The target is citrate lyase holo-[acyl-carrier protein] synthase from Sulfurospirillum.

Target sequence: MKSNSWLNEVLENREARVEKQTTLRKKYNLPVLSLTINIPGEIKKTPEALVVFEAALSCIEGLGINIAEKILTCKKTGYEALFCLHVQASQLKKLTCKIEESHPLGRLMDIDVIDEQGHILSRKSPRKCFVCEENAKVCARARKHSLSELSSYIKQKIDDYQASL

Starting nanobody, numbered sequentially along the chain: QVQLQESGGGLVQAGGSLRLSCAASGSIDRTLDMGWYRQAPGKEREFVATIDWDGDAVYADSVKGRFTISRDNAKNTVYLQMNSLKPEDTAVYYCAVGLAGIYWYDDSLSYWGQGTQVTVSS

Computed backbone of the complex, before any changes:
Amino acid sequence: MKSNSWLNEVLENREARVEKQTTLRKKYNLPVLSLTINIPGEIKKTPEALVVFEAALSCIEGLGINIAEKILTCKKTGYEALFCLHVQASQLKKLTCKIEESHPLGRLMDIDVIDEQGHILSRKSPRKCFVCEENAKVCARARKHSLSELSSYIKQKIDDYQASL
Amino acid sequence: QVQLQESGGGLVQAGGSLRLSCAASGSIDRTLDMGWYRQAPGKEREFVATIDWDGDAVYADSVKGRFTISRDNAKNTVYLQMNSLKPEDTAVYYCAVGLAGIYWYDDSLSYWGQGTQVTVSS
């Protein structure tokens, strides 16, 4: 029987994050950007995850949008950031999708936009798999690529990114 | 905490049908998928079908056209209608409710049921 304690911790952390999102949104009446890092495996607080997290922060802060408040969280469930930004939610969503699609590590960034009413804005096109360019969710659920294969691929991408700095 | 209880398994002749149900106790976050996986003796657990809150379903190629997944969000219940059953469908079927990764599946991010045996005789 697998332990449910890790999933419970992940879900409790998500609930806490949603509470912070709601508090920020209501405090400023502005959209909230929510950043998490997509890495495989149970250990989420790794040097690789930190590289991706810092790259994402640089992209977001480089947008030149006035930040009303920023919250950074570092827990065993991973690195997280919340930004409350002076921008229209729909425009913010376009900018964040561009980061995810164009940055070398962008597919490892999970950047949600919560609008002023609390709705999570949807992507117009689904995310693509790292390896085969098919729908990422379909590929993942079907386990088309092994976790070991994906982890090795991701590590190489991160190493290449770091070498290019 | 979420606890999952599967029902509806059993012995059936090839060509027959079964309907599996899985009821979840407790609150289920809208972002979690519900689904079915199966494991035959000596084999790895394999994906059968998942369905999200909005009813979007994904099926393994081996079951497309024969199996239909559905969910009742008010009852926190997922169903698997299995038609045209074949002996190779014989397995323990597990209900899962969890957070599917965007790029990979991770068993540690799901609640799992105890499983229900499905046996298809020739």

Every structure and outcome here is a model's prediction, not an experimental result.

## Design 1: T50E/I102W

Does T50E/I102W make predicted binding stronger or weaker?

Result: Neither; about equal. In CDR2, Glu50 keeps threonine's contact with target Arg141 and adds a salt bridge. In CDR3, Trp102 leaves target Arg127 for Asn38, Ile39, Pro40, Ala140 and Leu150. The new contacts bring no net gain, and the starting sequence remains the template.

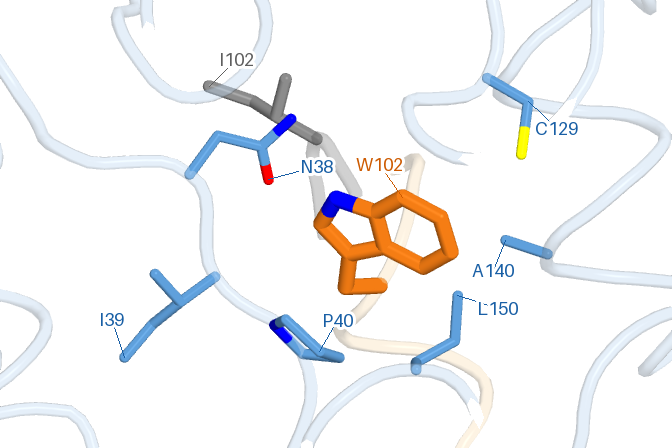
I102W near target Asn38, Pro40 and Leu150, with the old side chain gray, the new one orange and the target blue. These views use one predicted model apiece and draw its polar contacts as dashes; only those that persist from model to model count as bonds in the text.

## Design 2: Y103F/Y111L

Is the predicted effect of Y103F/Y111L on affinity positive, negative or null?

Result: Negative. The variant has no reliably modelled position on the target. In the template, CDR3's Tyr103 hydrogen-bonds to the backbone of target Arg107, and Tyr111 to target Asn8. Neither replacement has a hydroxyl, which may matter, but the blame cannot be divided.

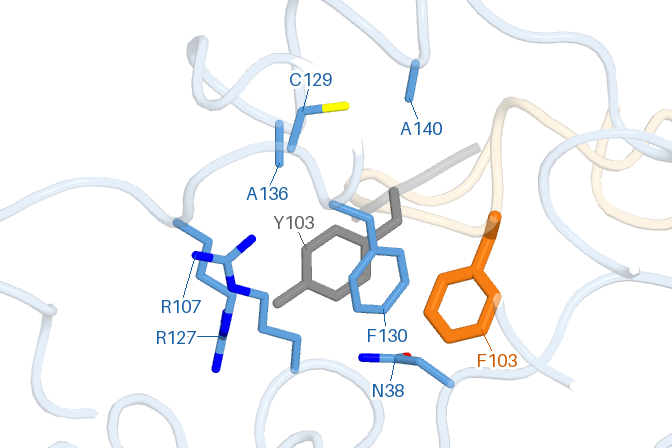
Y103F, laid onto the earlier pose, among target Arg107, Phe130 and Ala136.

## Design 3: R30L/D52E

Suppose the binder gets R30L/D52E. What happens to its predicted binding?

Result: It likely improves. CDR1 position 30 makes no lasting contact before or after. In CDR2, Asp52 has none either, but the longer Glu52 reaches target Lys137 and forms a salt bridge. That is a plausible cause, though neither change is tested alone. Both enter the template.

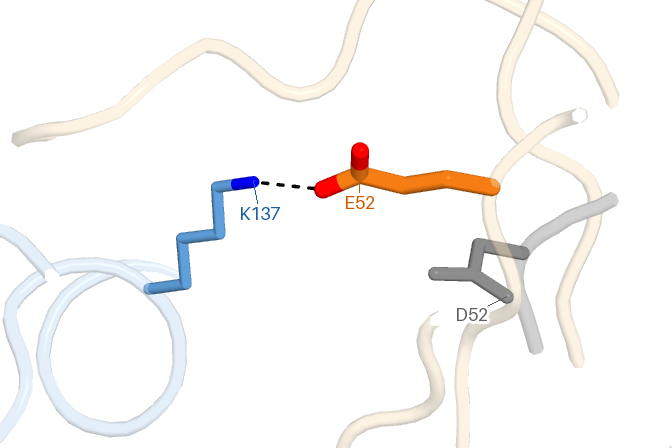
D52E beside target Lys137.

## Design 4: L109V

In predicted binding, is L109V an improvement or a regression over the template?

Result: A regression. CDR3's Leu109 rests against Leu7 on a target helix, and the shorter valine apparently cannot reach it. The binder's Tyr111 also loses its hydrogen bond to target Asn8. Leucine stays.

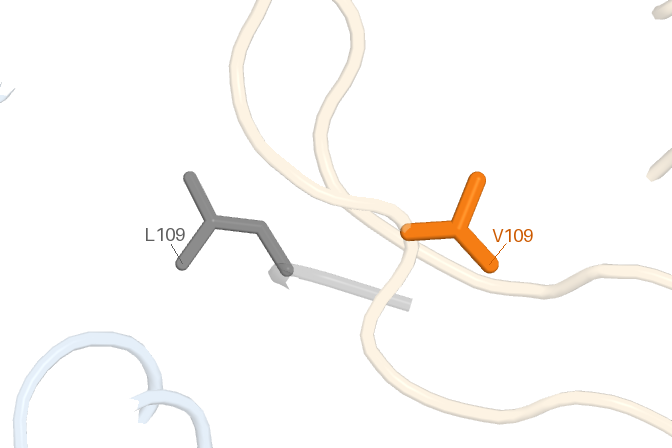
L109V, with no target residue close enough to be drawn.

## Design 5: E52G

Is the E52G variant predicted to bind more strongly or more weakly?

Result: More weakly. Glycine gives up the salt bridge to target Lys137 and only grazes target Arg141, which loses its hydrogen bonds to the binder's Thr50 and Gly101. This suggests that the glutamate earns its place, and it is kept.

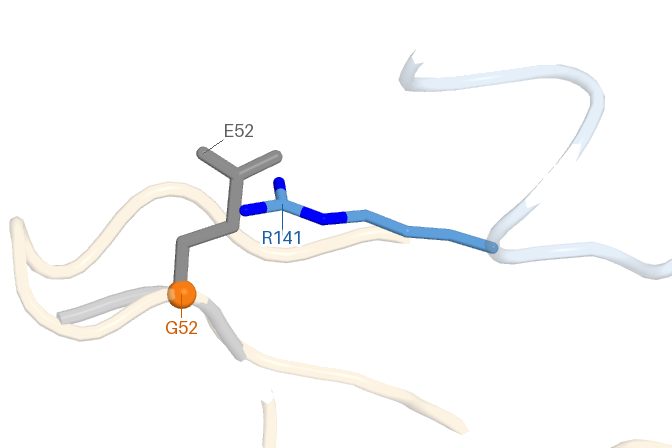
E52G near target Arg141.

## Design 6: S110T

Does S110T have a positive, negative or null effect on computed affinity?

Result: Negative. CDR3's Ser110 just brushes target Leu7, while threonine makes no lasting contact. The binder also loses the Tyr111 hydrogen bond to target Asn8 and the Asp29 salt bridge to target Arg14, so the cost may be indirect. The template is unchanged.

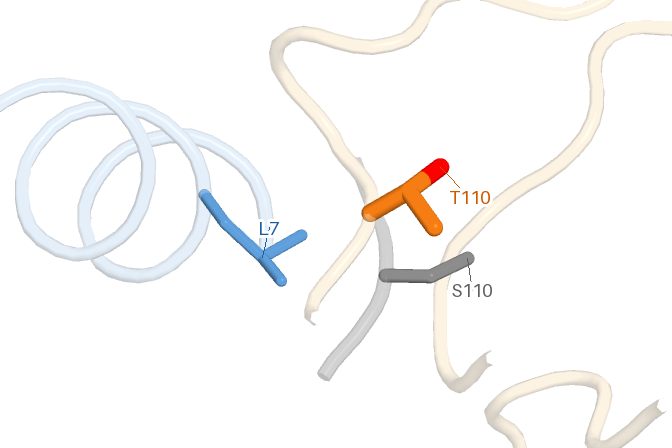
S110T near target Leu7.

## Design 7: Y103W

If Y103W is introduced, how is binding expected to respond?

Result: It probably weakens a great deal. Tyr103 nestles among target Asn38, Arg107, Arg127, Phe130 and Ala136, hydrogen-bonding to Arg127 and the Arg107 backbone. Tryptophan touches only Asn38 and Ile39, and the binder's Trp104 loses target Pro40 and Leu147. The larger ring seems a poor fit, and tyrosine stays.

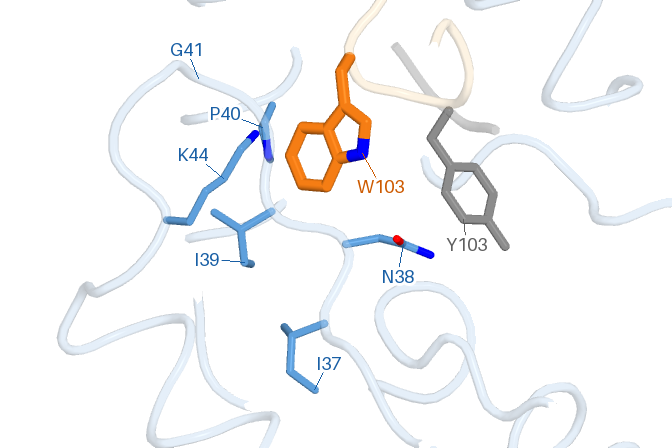
Y103W near target Asn38, Ile39 and Pro40.

## Design 8: Y103I/W104I

Is Y103I/W104I a predicted step forward or back?

Result: A large step back. No dependable binding pose emerges. In the template, Tyr103 fills its pocket while Trp104 covers target Asn38, Ile39, Pro40 and Leu147. Isoleucines are smaller and lack side-chain hydrogen bonding, so they probably cannot stand in for this aromatic pair. Neither is kept.

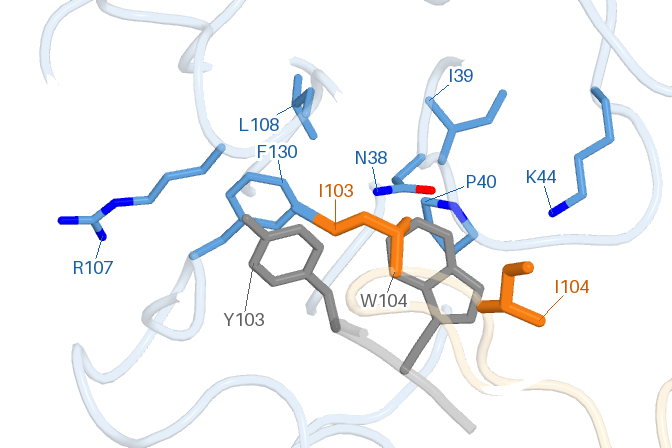
Y103I/W104I near target Asn38, Pro40, Arg107 and Phe130.

## Design 9: S110N

Stronger or weaker: what is the prediction for S110N?

Result: Stronger. Like serine, the binder's Asn110 only skims target Leu7, and it adds a faint touch on target Asn4. These contacts do not explain the gain. Asn110 joins the template.

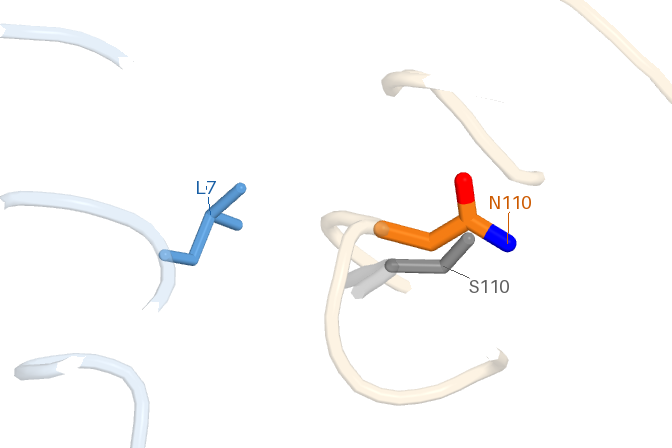
S110N near target Leu7.

## Design 10: Y103R

Is the modelled effect of Y103R on affinity positive, negative or null?

Result: Negative. The binder's Arg103 keeps the hydrogen bond to the target's Arg107 backbone, but loses contact with Ala136 and puts a positive charge beside target Arg127. The hydrogen bond alone appears insufficient, and the change is dropped.

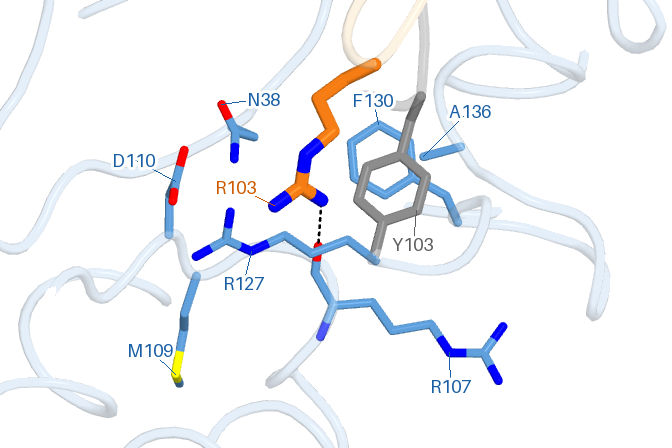
Y103R among target Arg107, Arg127 and Phe130.

## Design 11: Y103M

Suppose Y103M goes in. What happens to predicted binding?

Result: It probably weakens. Methionine touches target Pro40 and Phe130 but gives up the rest of tyrosine's pocket, including the backbone hydrogen bond. A flexible, greasy side chain seems no substitute for a ring with a polar tip. Tyr103 remains.

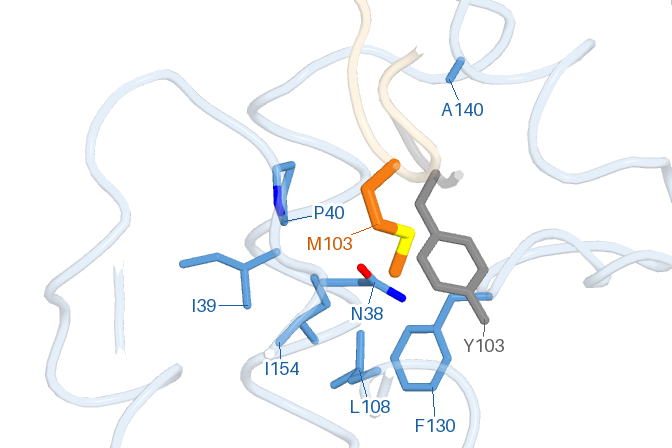
Y103M near target Pro40 and Phe130.

## Design 12: V58I

Does V58I improve on the template's predicted binding, or fall behind?

Result: Neither; it performs on par. CDR2's Val58 lies against target Lys137 and Val138. Isoleucine keeps both and also reaches target Arg141, so there seems to be room for an extra carbon but little reward. Valine is retained.

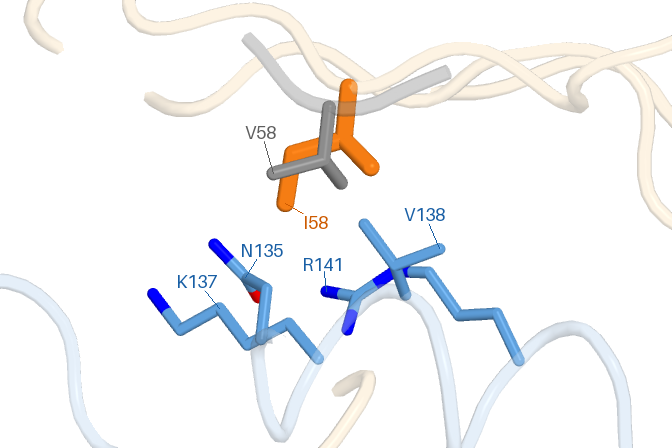
V58I beside target Lys137, Val138 and Arg141.

## Design 13: E52W/Y105D

Does E52W/Y105D give stronger or weaker modelled binding?

Result: Much weaker. The binder's Trp52 leans on target Lys137 but cannot pair with its charge. In CDR3, Asp105 keeps a backbone hydrogen bond to target Arg143 but loses tyrosine's packing against target Arg141. Either loss could contribute, and both changes are discarded.

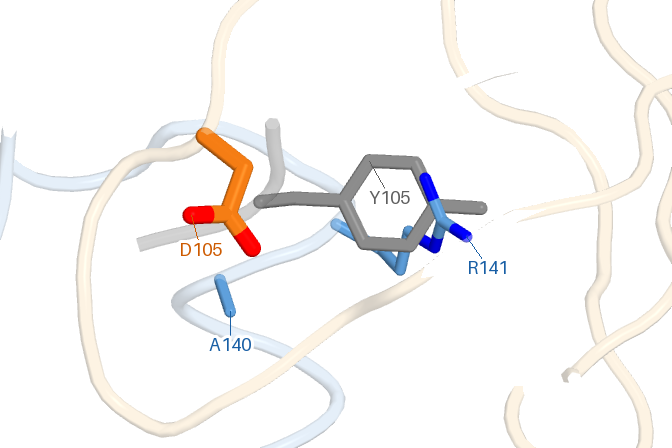
Y105D near target Ala140 and Arg141.

## Design 14: Y103W

With Asn110 in the template, is the predicted effect of Y103W positive, negative or null?

Result: Negative. This time tryptophan keeps most of the pocket, touching target Asn38, Arg107, Phe130 and Ala136. It still lacks the Arg127 contact and the backbone hydrogen bond, suggesting that aromatic bulk is not enough. Tyrosine stays.

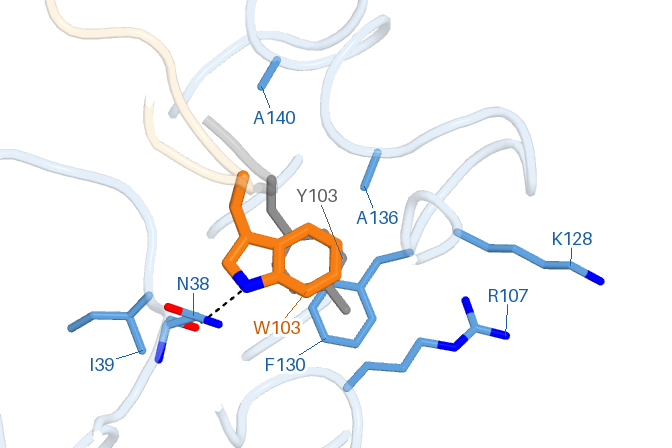
Y103W among target Asn38, Arg107, Phe130 and Ala136.

## Design 15: G98E

If the binder takes on G98E, what is expected of its binding?

Result: It likely improves. CDR3's Gly98 has no lasting contact, whereas glutamate forms a salt bridge with target Arg141. The binder's Asp33 also pairs with target Lys137, although Thr50 loses its hydrogen bond to Arg141. Better charge matching on this basic helix probably explains the gain. Glu98 enters the template.

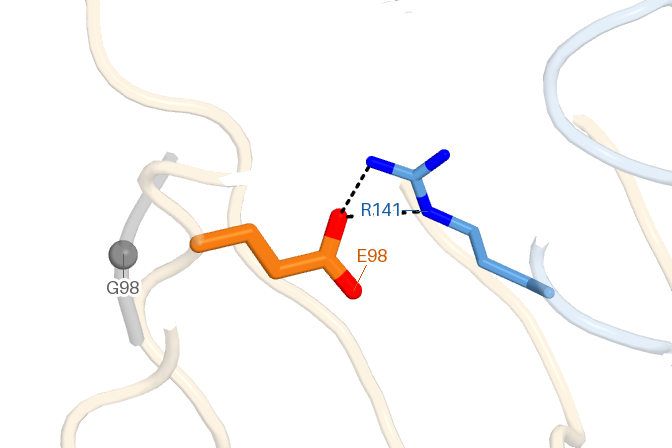
G98E beside target Arg141.

## Design 16: D107G/S108M

Is D107G/S108M a predicted improvement or regression?

Result: A regression. In CDR3, Gly107 forfeits aspartate's salt bridge to target Arg143, while Met108 touches target Lys2 just as serine does. The lost charge pair is the likelier cause, though it is not isolated. Neither change is adopted.

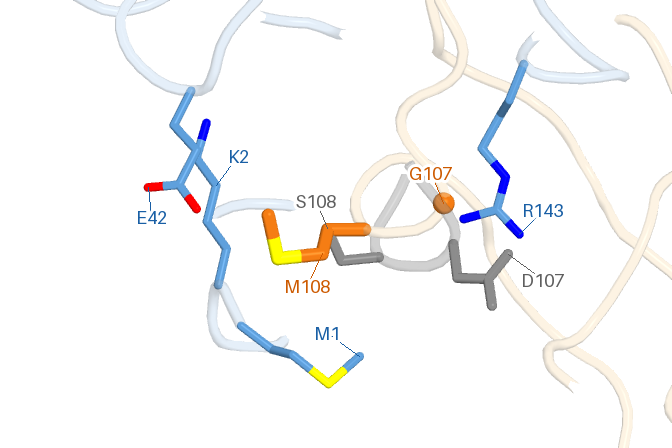
D107G/S108M near target Lys2, Glu42 and Arg143.

## Design 17: D54S/N110I

Should D54S/N110I bind more strongly or more weakly, by prediction?

Result: More weakly. CDR2's Asp54 hydrogen-bonds to target Ser122, which serine only grazes. Ile110, like asparagine, hardly meets target Leu7. The binder also loses Trp53's contact with target Ile120 and Asp107's salt bridge to target Arg143. Either change could be responsible, and the template stands.

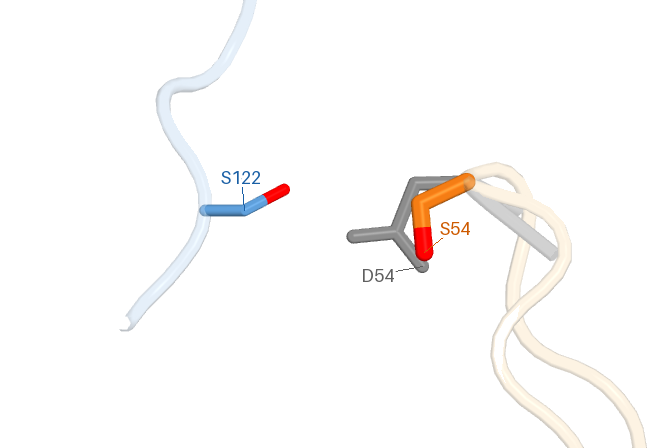
D54S near target Ser122.

## What this target wants

The best design is Design 15, which carries R30L/D52E/G98E/S110N. It is predicted to bind far better than the starting nanobody, with a confidently modelled interface.

Final sequence: QVQLQESGGGLVQAGGSLRLSCAASGSIDLTLDMGWYRQAPGKEREFVATIEWDGDAVYADSVKGRFTISRDNAKNTVYLQMNSLKPEDTAVYYCAVELAGIYWYDDSLNYWGQGTQVTVSS

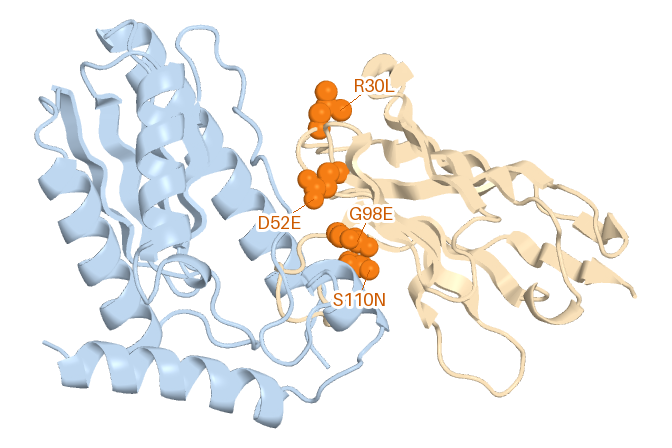
The final complex, with the target pale blue, the binder pale orange and side chains that differ from the start as orange spheres.

The predictions favor an aromatic core in the binder's CDR3. Tyr103 sits among target Asn38, Arg127, Phe130 and Ala136 and hydrogen-bonds to the Arg107 backbone; every design that replaces it fares worse. Beside it, Trp104 covers target Pro40, Leu147 and Leu150, and Tyr105 lies against target Ala140 and Arg141, though neither is changed alone.

Around that core, they favor acidic side chains that reach the target's basic ones. The binder's Glu52 and Asp33 pair with Lys137, Glu98 with Arg141, Asp107 with Arg143 and Asp29 with Arg14. Support is most direct for Glu52 and Glu98, and a new salt bridge is no guarantee, as the design with Glu50 shows.

The target helix bearing Leu7 and Leu11 is met by the binder's hydrophobic Leu99 and Tyr111, the latter also hydrogen-bonding to target Asn8. Nearby, the predictions prefer leucine to valine at binder position 109 and asparagine at 110, while position 58 in CDR2 accepts valine or isoleucine. They argue against replacing Tyr103, stripping acids from their target partners, or putting a β-branched side chain at 109 or 110.